Designing a nanobody against an archaeal acyl carrier protein

The chemical problem at this site is that greasy and charged side chains lie side by side. The target, an acyl carrier protein from a Micrarchaeota archaeon, presents a mostly helical face where methionines, valines and alanines sit among carboxylates. A binder has to cover the nonpolar surface without stranding those charges away from water or a partner.

Target sequence: MDKKEVEKKVKGVVADVFDVSVKKLTPETDFVDDLHAKSMEIVELLAALEMEFGFRIPQRGVRDNRTVGQAVEYMYKRAKKLKK

Starting nanobody: QVQLVESGGGSVQAGGSLRLSCAASGYTGGILVFGWFRQAPGKEREGVAALIPERGRTYYADSVKGRFTVSLDNAKNTVYLQMNSLKPEDTALYYCAAIQDTGPYLNPADVYEYWGQGTQVTVSA

Predicted complex (target, then binder):
Amino acid sequence: MDKKEVEKKVKGVVADVFDVSVKKLTPETDFVDDLHAKSMEIVELLAALEMEFGFRIPQRGVRDNRTVGQAVEYMYKRAKKLKK
Amino acid sequence: QVQLVESGGGSVQAGGSLRLSCAASGYTGGILVFGWFRQAPGKEREGVAALIPERGRTYYADSVKGRFTVSLDNAKNTVYLQMNSLKPEDTALYYCAAIQDTGPYLNPADVYEYWGQGTQVTVSA
Repeated sequence: MDKKEVEKKVKGVVADVFDVSVKKLTPETDFVDDLHAKSMEIVELLAALEMEFGFRIPQRGVRDNRTVGQAVEYMYKRAKKLKK
Repeated sequence: QVQLVESGGGSVQAGGSLRLSCAASGYTGGILVFGWFRQAPGKEREGVAALIPERGRTYYADSVKGRFTVSLDNAKNTVYLQMNSLKPEDTALYYCAAIQDTGPYLNPADVYEYWGQGTQVTVSA
């Protein structure tokens, strides 16, 4: 799965969870500051991403990735690492 | 304390259907997410379906969309996974998992705190 495909999947999930247009999402979009994420939305986002990508996301994937761009990079690296 | 017990696994021919159940007990708060995961031998555990009780939202892995349906019976605290049009590739140990509402932030060790022991699904060609 290449990085553009990962980006499309992540942005689609974020748009669904936060009920926003995918066109409004940029790499700098901050989940808390821009999308007003609270604990519930973060938990839902993680659950949706785990289903979309088919692998588990550790707590670090939540804590260290505050923007859409950071989430895309994290998911891309994780998907590459889990390929055989 | 918190217990998740899966049932409904078994053997079926390709094209068949099975319904998995996950009975949840021992909670002190609400459940934020119910998840179904599966693990085939030699592979990592992968996500299958998730249900968000508060919003009634469901999410599915691409490999099962249109074939599997997750649902919740609130009165019984039981989540179901209806699996239709089963394929040999669906053969795995299926786990129910949950995230409990225990406060404003996530468990520091793992997103899903509670896991069942798994129920085997075997789909023969």

All structures and effects on binding are a prediction model's presumably reasonable guesses, not measurements. Numbering runs sequentially along each chain and follows no antibody scheme.

Initially, the nanobody's CDR1 loop rests on target M40, V43 and A47, CDR2 gathers around target E44, and CDR3 reaches target S39, V43 and R56. Each mutant is made from the template, meaning the best design so far.

1. Y to F at position 59, in CDR2, is predicted to be deleterious. The ring still lies against target E44, A48 and M51, but without its hydroxyl it cannot hydrogen bond to E44. Binder R55 and R57 also trade hydrogen bonds to the target backbone for salt bridges, so the hydroxyl may help position the whole loop.

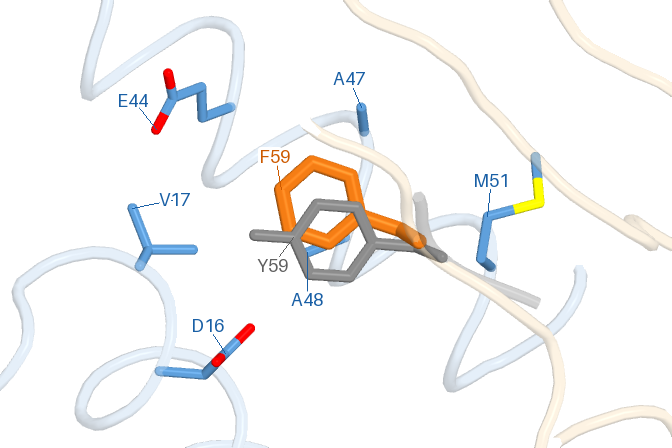
Y to F at position 59, with the old side chain gray, the new one orange, and target residues including E44, A48 and M51 blue. Dashes in these pictures mark polar contacts in a single prediction; some don't hold up in repeat predictions, and the text doesn't count them.

2. With Y to L at position 59, predicted binding is reduced. Leucine reaches target A47 and A48 but gives up E44 and M51, and the nearby binder arginines rearrange as before. Nonpolar bulk alone seems a poor substitute for tyrosine, which stays.

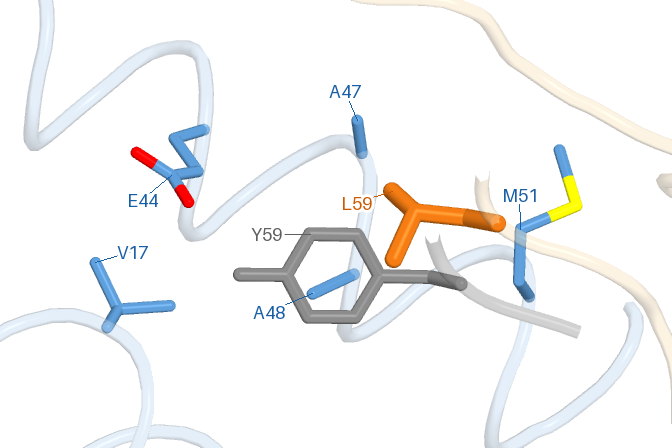
Y to L at position 59, with target E44, A47, A48 and M51.

3. E to S at position 54, in CDR2, is predicted to be neutral. Glutamate leans on target M40, whereas serine only grazes it, and binder R57 loses its salt bridge to target E44. Removing a negative charge near an acidic surface may offset those losses. The template keeps glutamate.

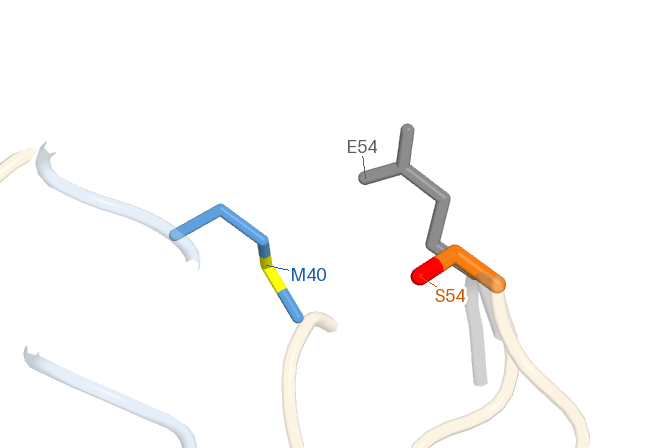
E to S at position 54, with target M40.

4. A to I at position 50, in CDR2, leaves predicted binding unchanged. Isoleucine keeps the contact with target M51 and adds A47, but binder F37 leaves target R56 and binder R57 no longer pairs with target E44. There is apparently room for a larger side chain, with no net benefit, and alanine remains.

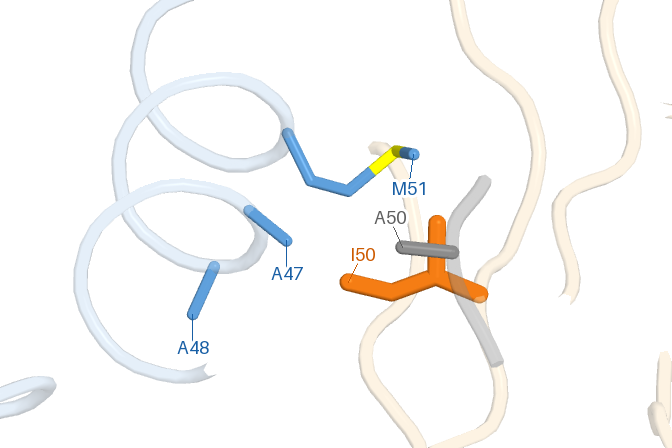
A to I at position 50, with target A47, A48 and M51.

5. R to G at position 55, in CDR2, is predicted to destabilize the complex. Arginine hydrogen bonds to the backbone of target V17 and lies along E44, forming a salt bridge with it. Glycine makes no lasting contact, which probably explains the loss, although it may also loosen the loop.

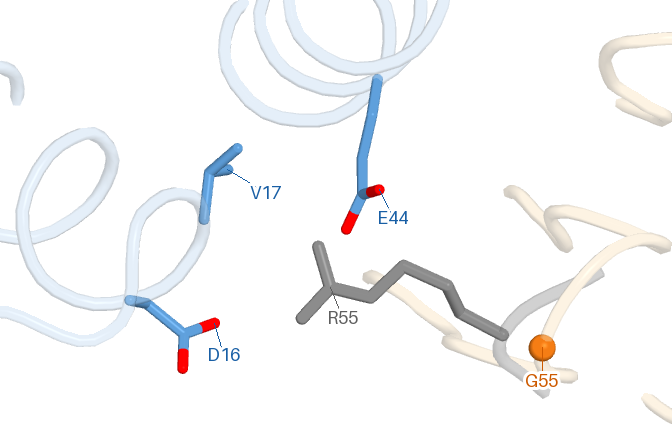
R to G at position 55, with target D16, V17 and E44.

6. After Y to V at position 105, in CDR3, predicted affinity is about the same. Tyrosine only brushes target S39 and valine has no consistent partner, so little seems to be at stake. The mutation is not kept.

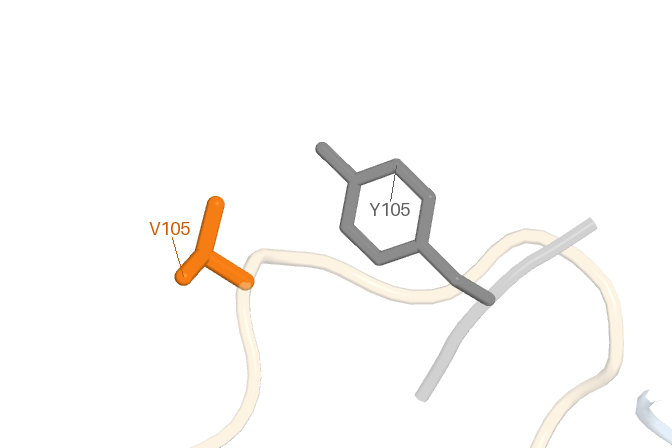
Y to V at position 105, with the old binder overlaid on the new pose and no target residue near enough to draw.

7. With A to G at position 50, the modelled interface deteriorates sharply. Alanine's methyl group sits against target M51, whereas the glycine mutant cannot be placed on the target with any confidence. Since isoleucine is tolerated, the position probably needs at least a small side chain, for packing or to restrain the backbone.

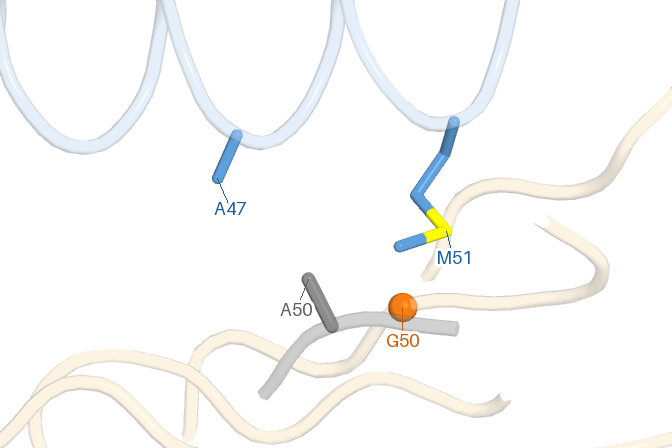
A to G at position 50, with target A47 and M51.

8. D to W at position 110, in CDR3, is predicted to be neutral. A salt bridge to target R56 gives way to broad packing against target I42, V43, L46, Q59 and V62. The new contacts may simply repay the lost ion pair, and the template stays as it is.

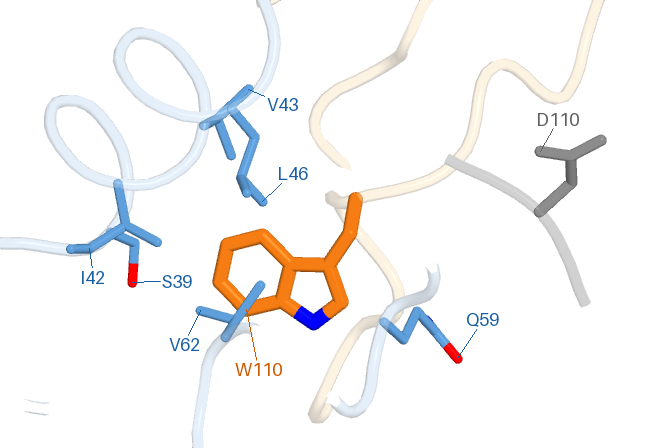
D to W at position 110, with the old binder overlaid on the new pose, near target I42, V43, L46, Q59 and V62.

9. With E to R at position 54, predicted binding is improved. Arginine only skims target M40, E41 and E44, where glutamate rests on M40. Nearby, binder R57 switches its salt bridge from target E44 to D16, and binder R55 settles against target V17. Reversing the charge plausibly eases repulsion, but serine's neutral result suggests that removing the acid is not enough. This mutant becomes the template.

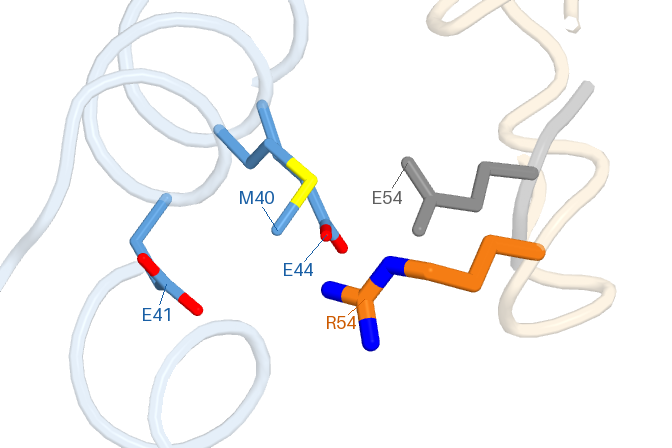
E to R at position 54, with target M40, E41 and E44.

10. D to N at position 101, in CDR3, is predicted to be beneficial. Aspartate has no stable contact and asparagine hardly reaches target M40, so the effect looks indirect. Binder R54 now forms a salt bridge with target E44, which binder L32 also contacts, while binder F37 leaves target M51. Shedding a negative charge may suit this acidic face. The mutation is carried forward.

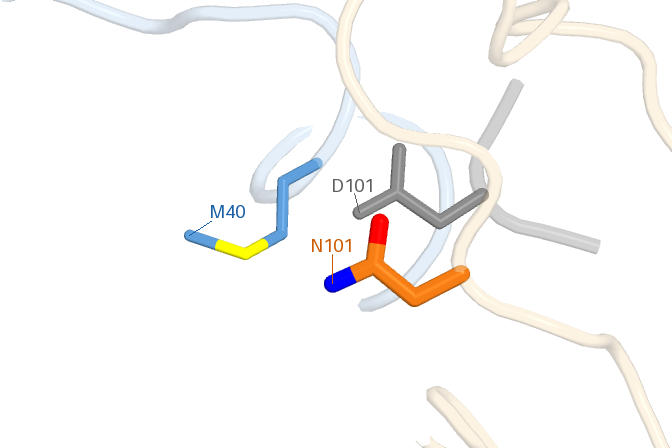
D to N at position 101, with target M40.

11. Predicted affinity is lower with P to L at position 108, in CDR3. Proline sits against target S39 and I42, whereas leucine moves to L46, and binder L106 loses touch with target S39. Proline's rigid ring may hold the loop in a shape that fits this helix.

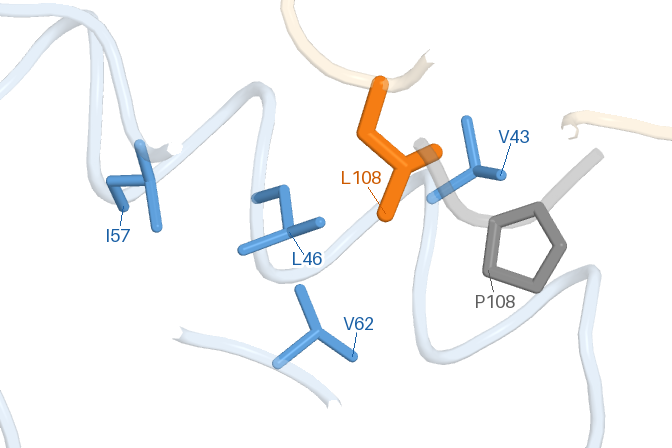
P to L at position 108, with the old binder overlaid on the new pose, near target V43, L46, I57 and V62.

12. L to E at position 32, in CDR1, is predicted to be strongly deleterious. Leucine spans target M40, V43 and E44, while glutamate retains only M40. The pose shifts and binder R54 loses its salt bridge to target E44. A carboxylate is probably ill suited to a nonpolar patch with another acid beside it.

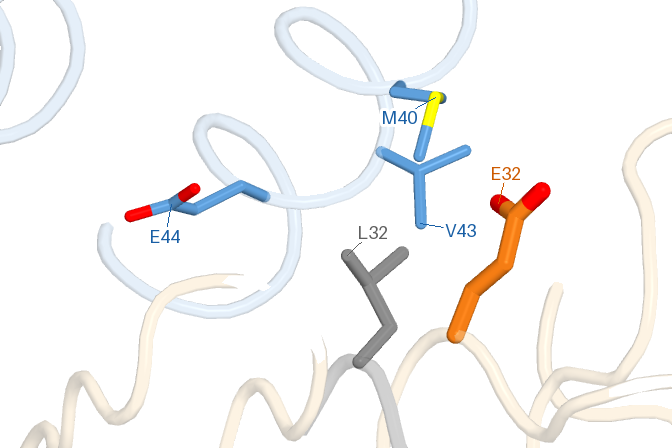
L to E at position 32, with target M40, V43 and E44.

13. With L to F at position 32, the modelled interface deteriorates. The ring covers target M40 and V43 but not E44, which exchanges binder R54 for R55 and Y59 as polar partners. Binder V33 also comes off target A47. Phenylalanine is amply hydrophobic, so its shape is the likelier problem.

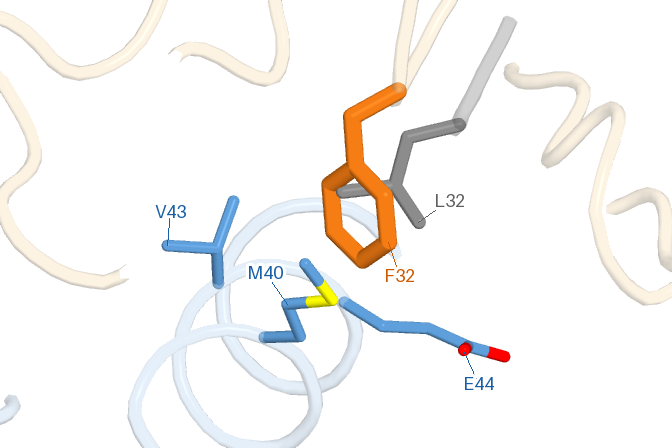
L to F at position 32, with target M40, V43 and E44.

14. I to L at position 52, in CDR2, is predicted to stabilize the complex. Either isomer lies against target E44, and the differences appear around it. Binder R54 and R55 gain salt bridges to target E41, and R55 leaves target D19 to rest on V17. Moving the side chain's branch point outward may let these arginines seat better. Leucine joins the template.

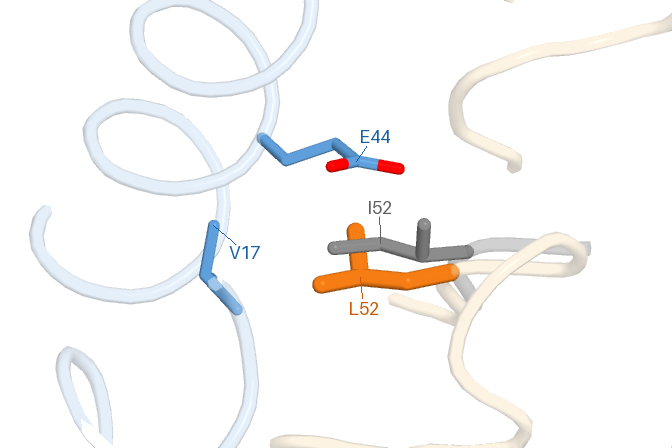
I to L at position 52, with target V17 and E44.

15. After R to A at position 54, predicted affinity is much lower. In this template arginine lies on target M40 and pairs with E41 and E44. Alanine keeps only a glancing contact with M40, presumably being too short and nonpolar to engage the acids.

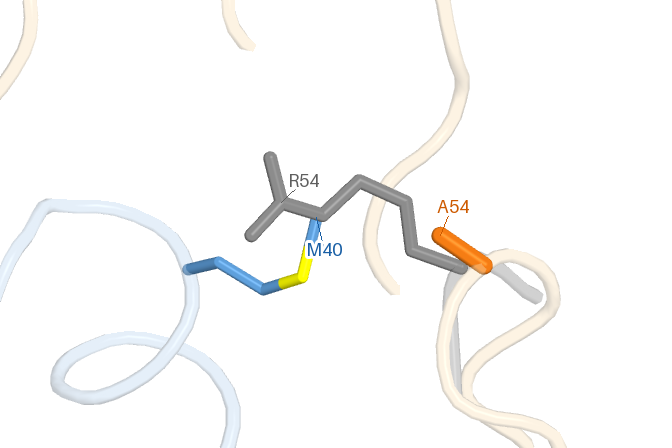
R to A at position 54, with the old binder overlaid on the new pose, near target M40.

16. L to D at position 32 greatly reduces predicted binding. Aspartate scarcely reaches target M40, V43 and E44, all of which leucine covers, and binder L106 lifts off target S39 and M40. As with glutamate, the likely cost is lost packing combined with repulsion from target E44.

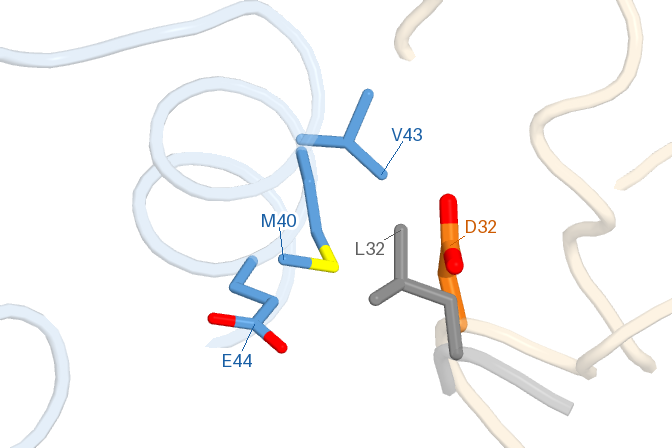
L to D at position 32, with target M40, V43 and E44.

17. L to A at position 52 is predicted to destabilize the complex severely. Alanine still contacts target E44, but the nanobody shifts, separating binder L32 from target E44 and breaking the salt bridge between binder R55 and target E41. Leucine's bulk seems to brace its neighbours.

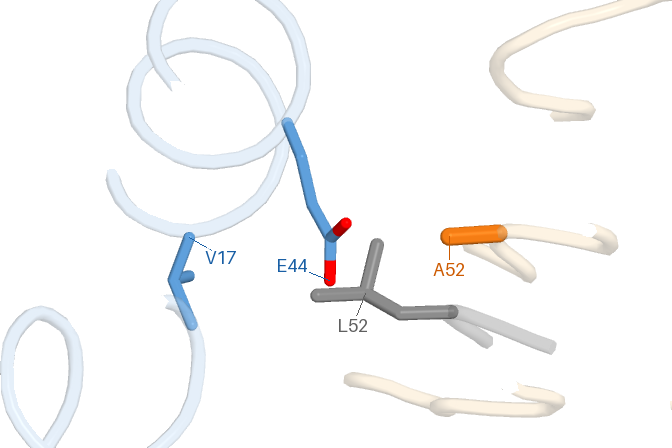
L to A at position 52, with target V17 and E44.

18. With L to N at position 106, in CDR3, predicted binding is unchanged. Asparagine gives up leucine's contacts with target S39, M40 and V43. However, binder Y105 moves onto target V43 and binder P108 onto target Q59, which may compensate. The template keeps leucine.

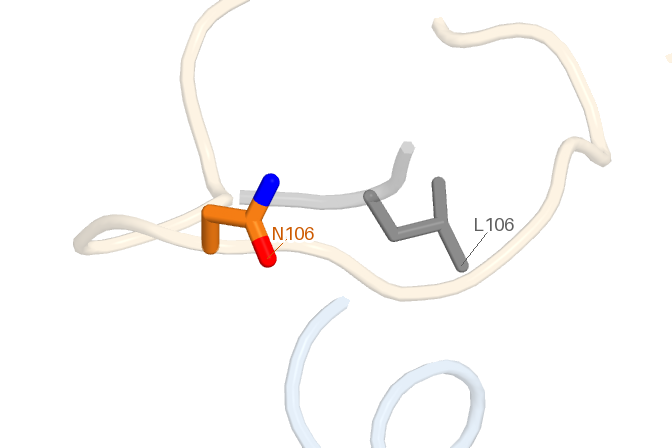
L to N at position 106, with the old binder overlaid on the new pose and no target residue near enough to draw.

19. R to N at position 54 is predicted to be neutral. The salt bridges to target E41 and E44 disappear, and asparagine only brushes M40 and E44. Binder R55 gains packing against target E44, but it does so in the alanine mutant too, so the contacts do not explain why asparagine fares so much better. Positive charge here is apparently dispensable, though arginine is retained.

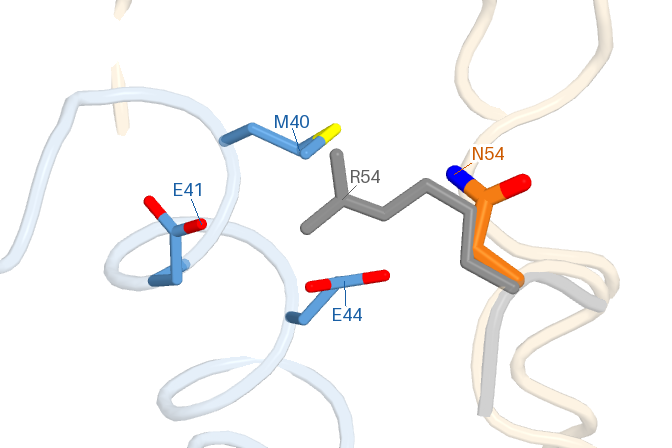
R to N at position 54, with target M40, E41 and E44.

The best design is mutant 14, which combines E to R at position 54, D to N at position 101 and I to L at position 52. Its interface is modelled with confidence, and its predicted binding is greatly improved over the start.

Final sequence: QVQLVESGGGSVQAGGSLRLSCAASGYTGGILVFGWFRQAPGKEREGVAALLPRRGRTYYADSVKGRFTVSLDNAKNTVYLQMNSLKPEDTALYYCAAIQNTGPYLNPADVYEYWGQGTQVTVSA

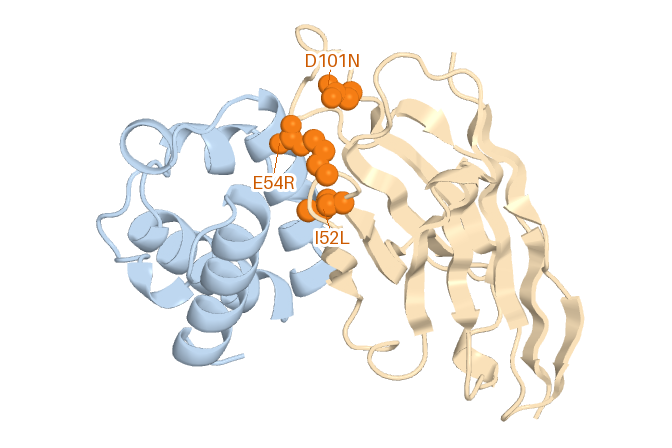
The final complex, with the target pale blue, the binder pale orange, and side chains that differ from the start as orange spheres.

The predictions favor a binder that meets target D16, E41 and E44 with a basic, hydrogen-bonding CDR2. That means arginine at 55, arginine or asparagine at 54, and tyrosine at 59, whose hydrogen bond goes to target D16 in the final model. Alongside these, they favor aliphatic packing: leucine at 32 over target M40 and V43, leucine at 52 against target E44, and at least a methyl group at 50 facing target M51. CDR3 is more forgiving at 105, 106 and 110, but does better with asparagine than aspartate at 101, and with proline than leucine at 108.

The changes to avoid in the binder, by these predictions, are an acid or phenylalanine at 32, glycine at 50 or 55, alanine at 52 or 54, and loss of the hydroxyl at 59.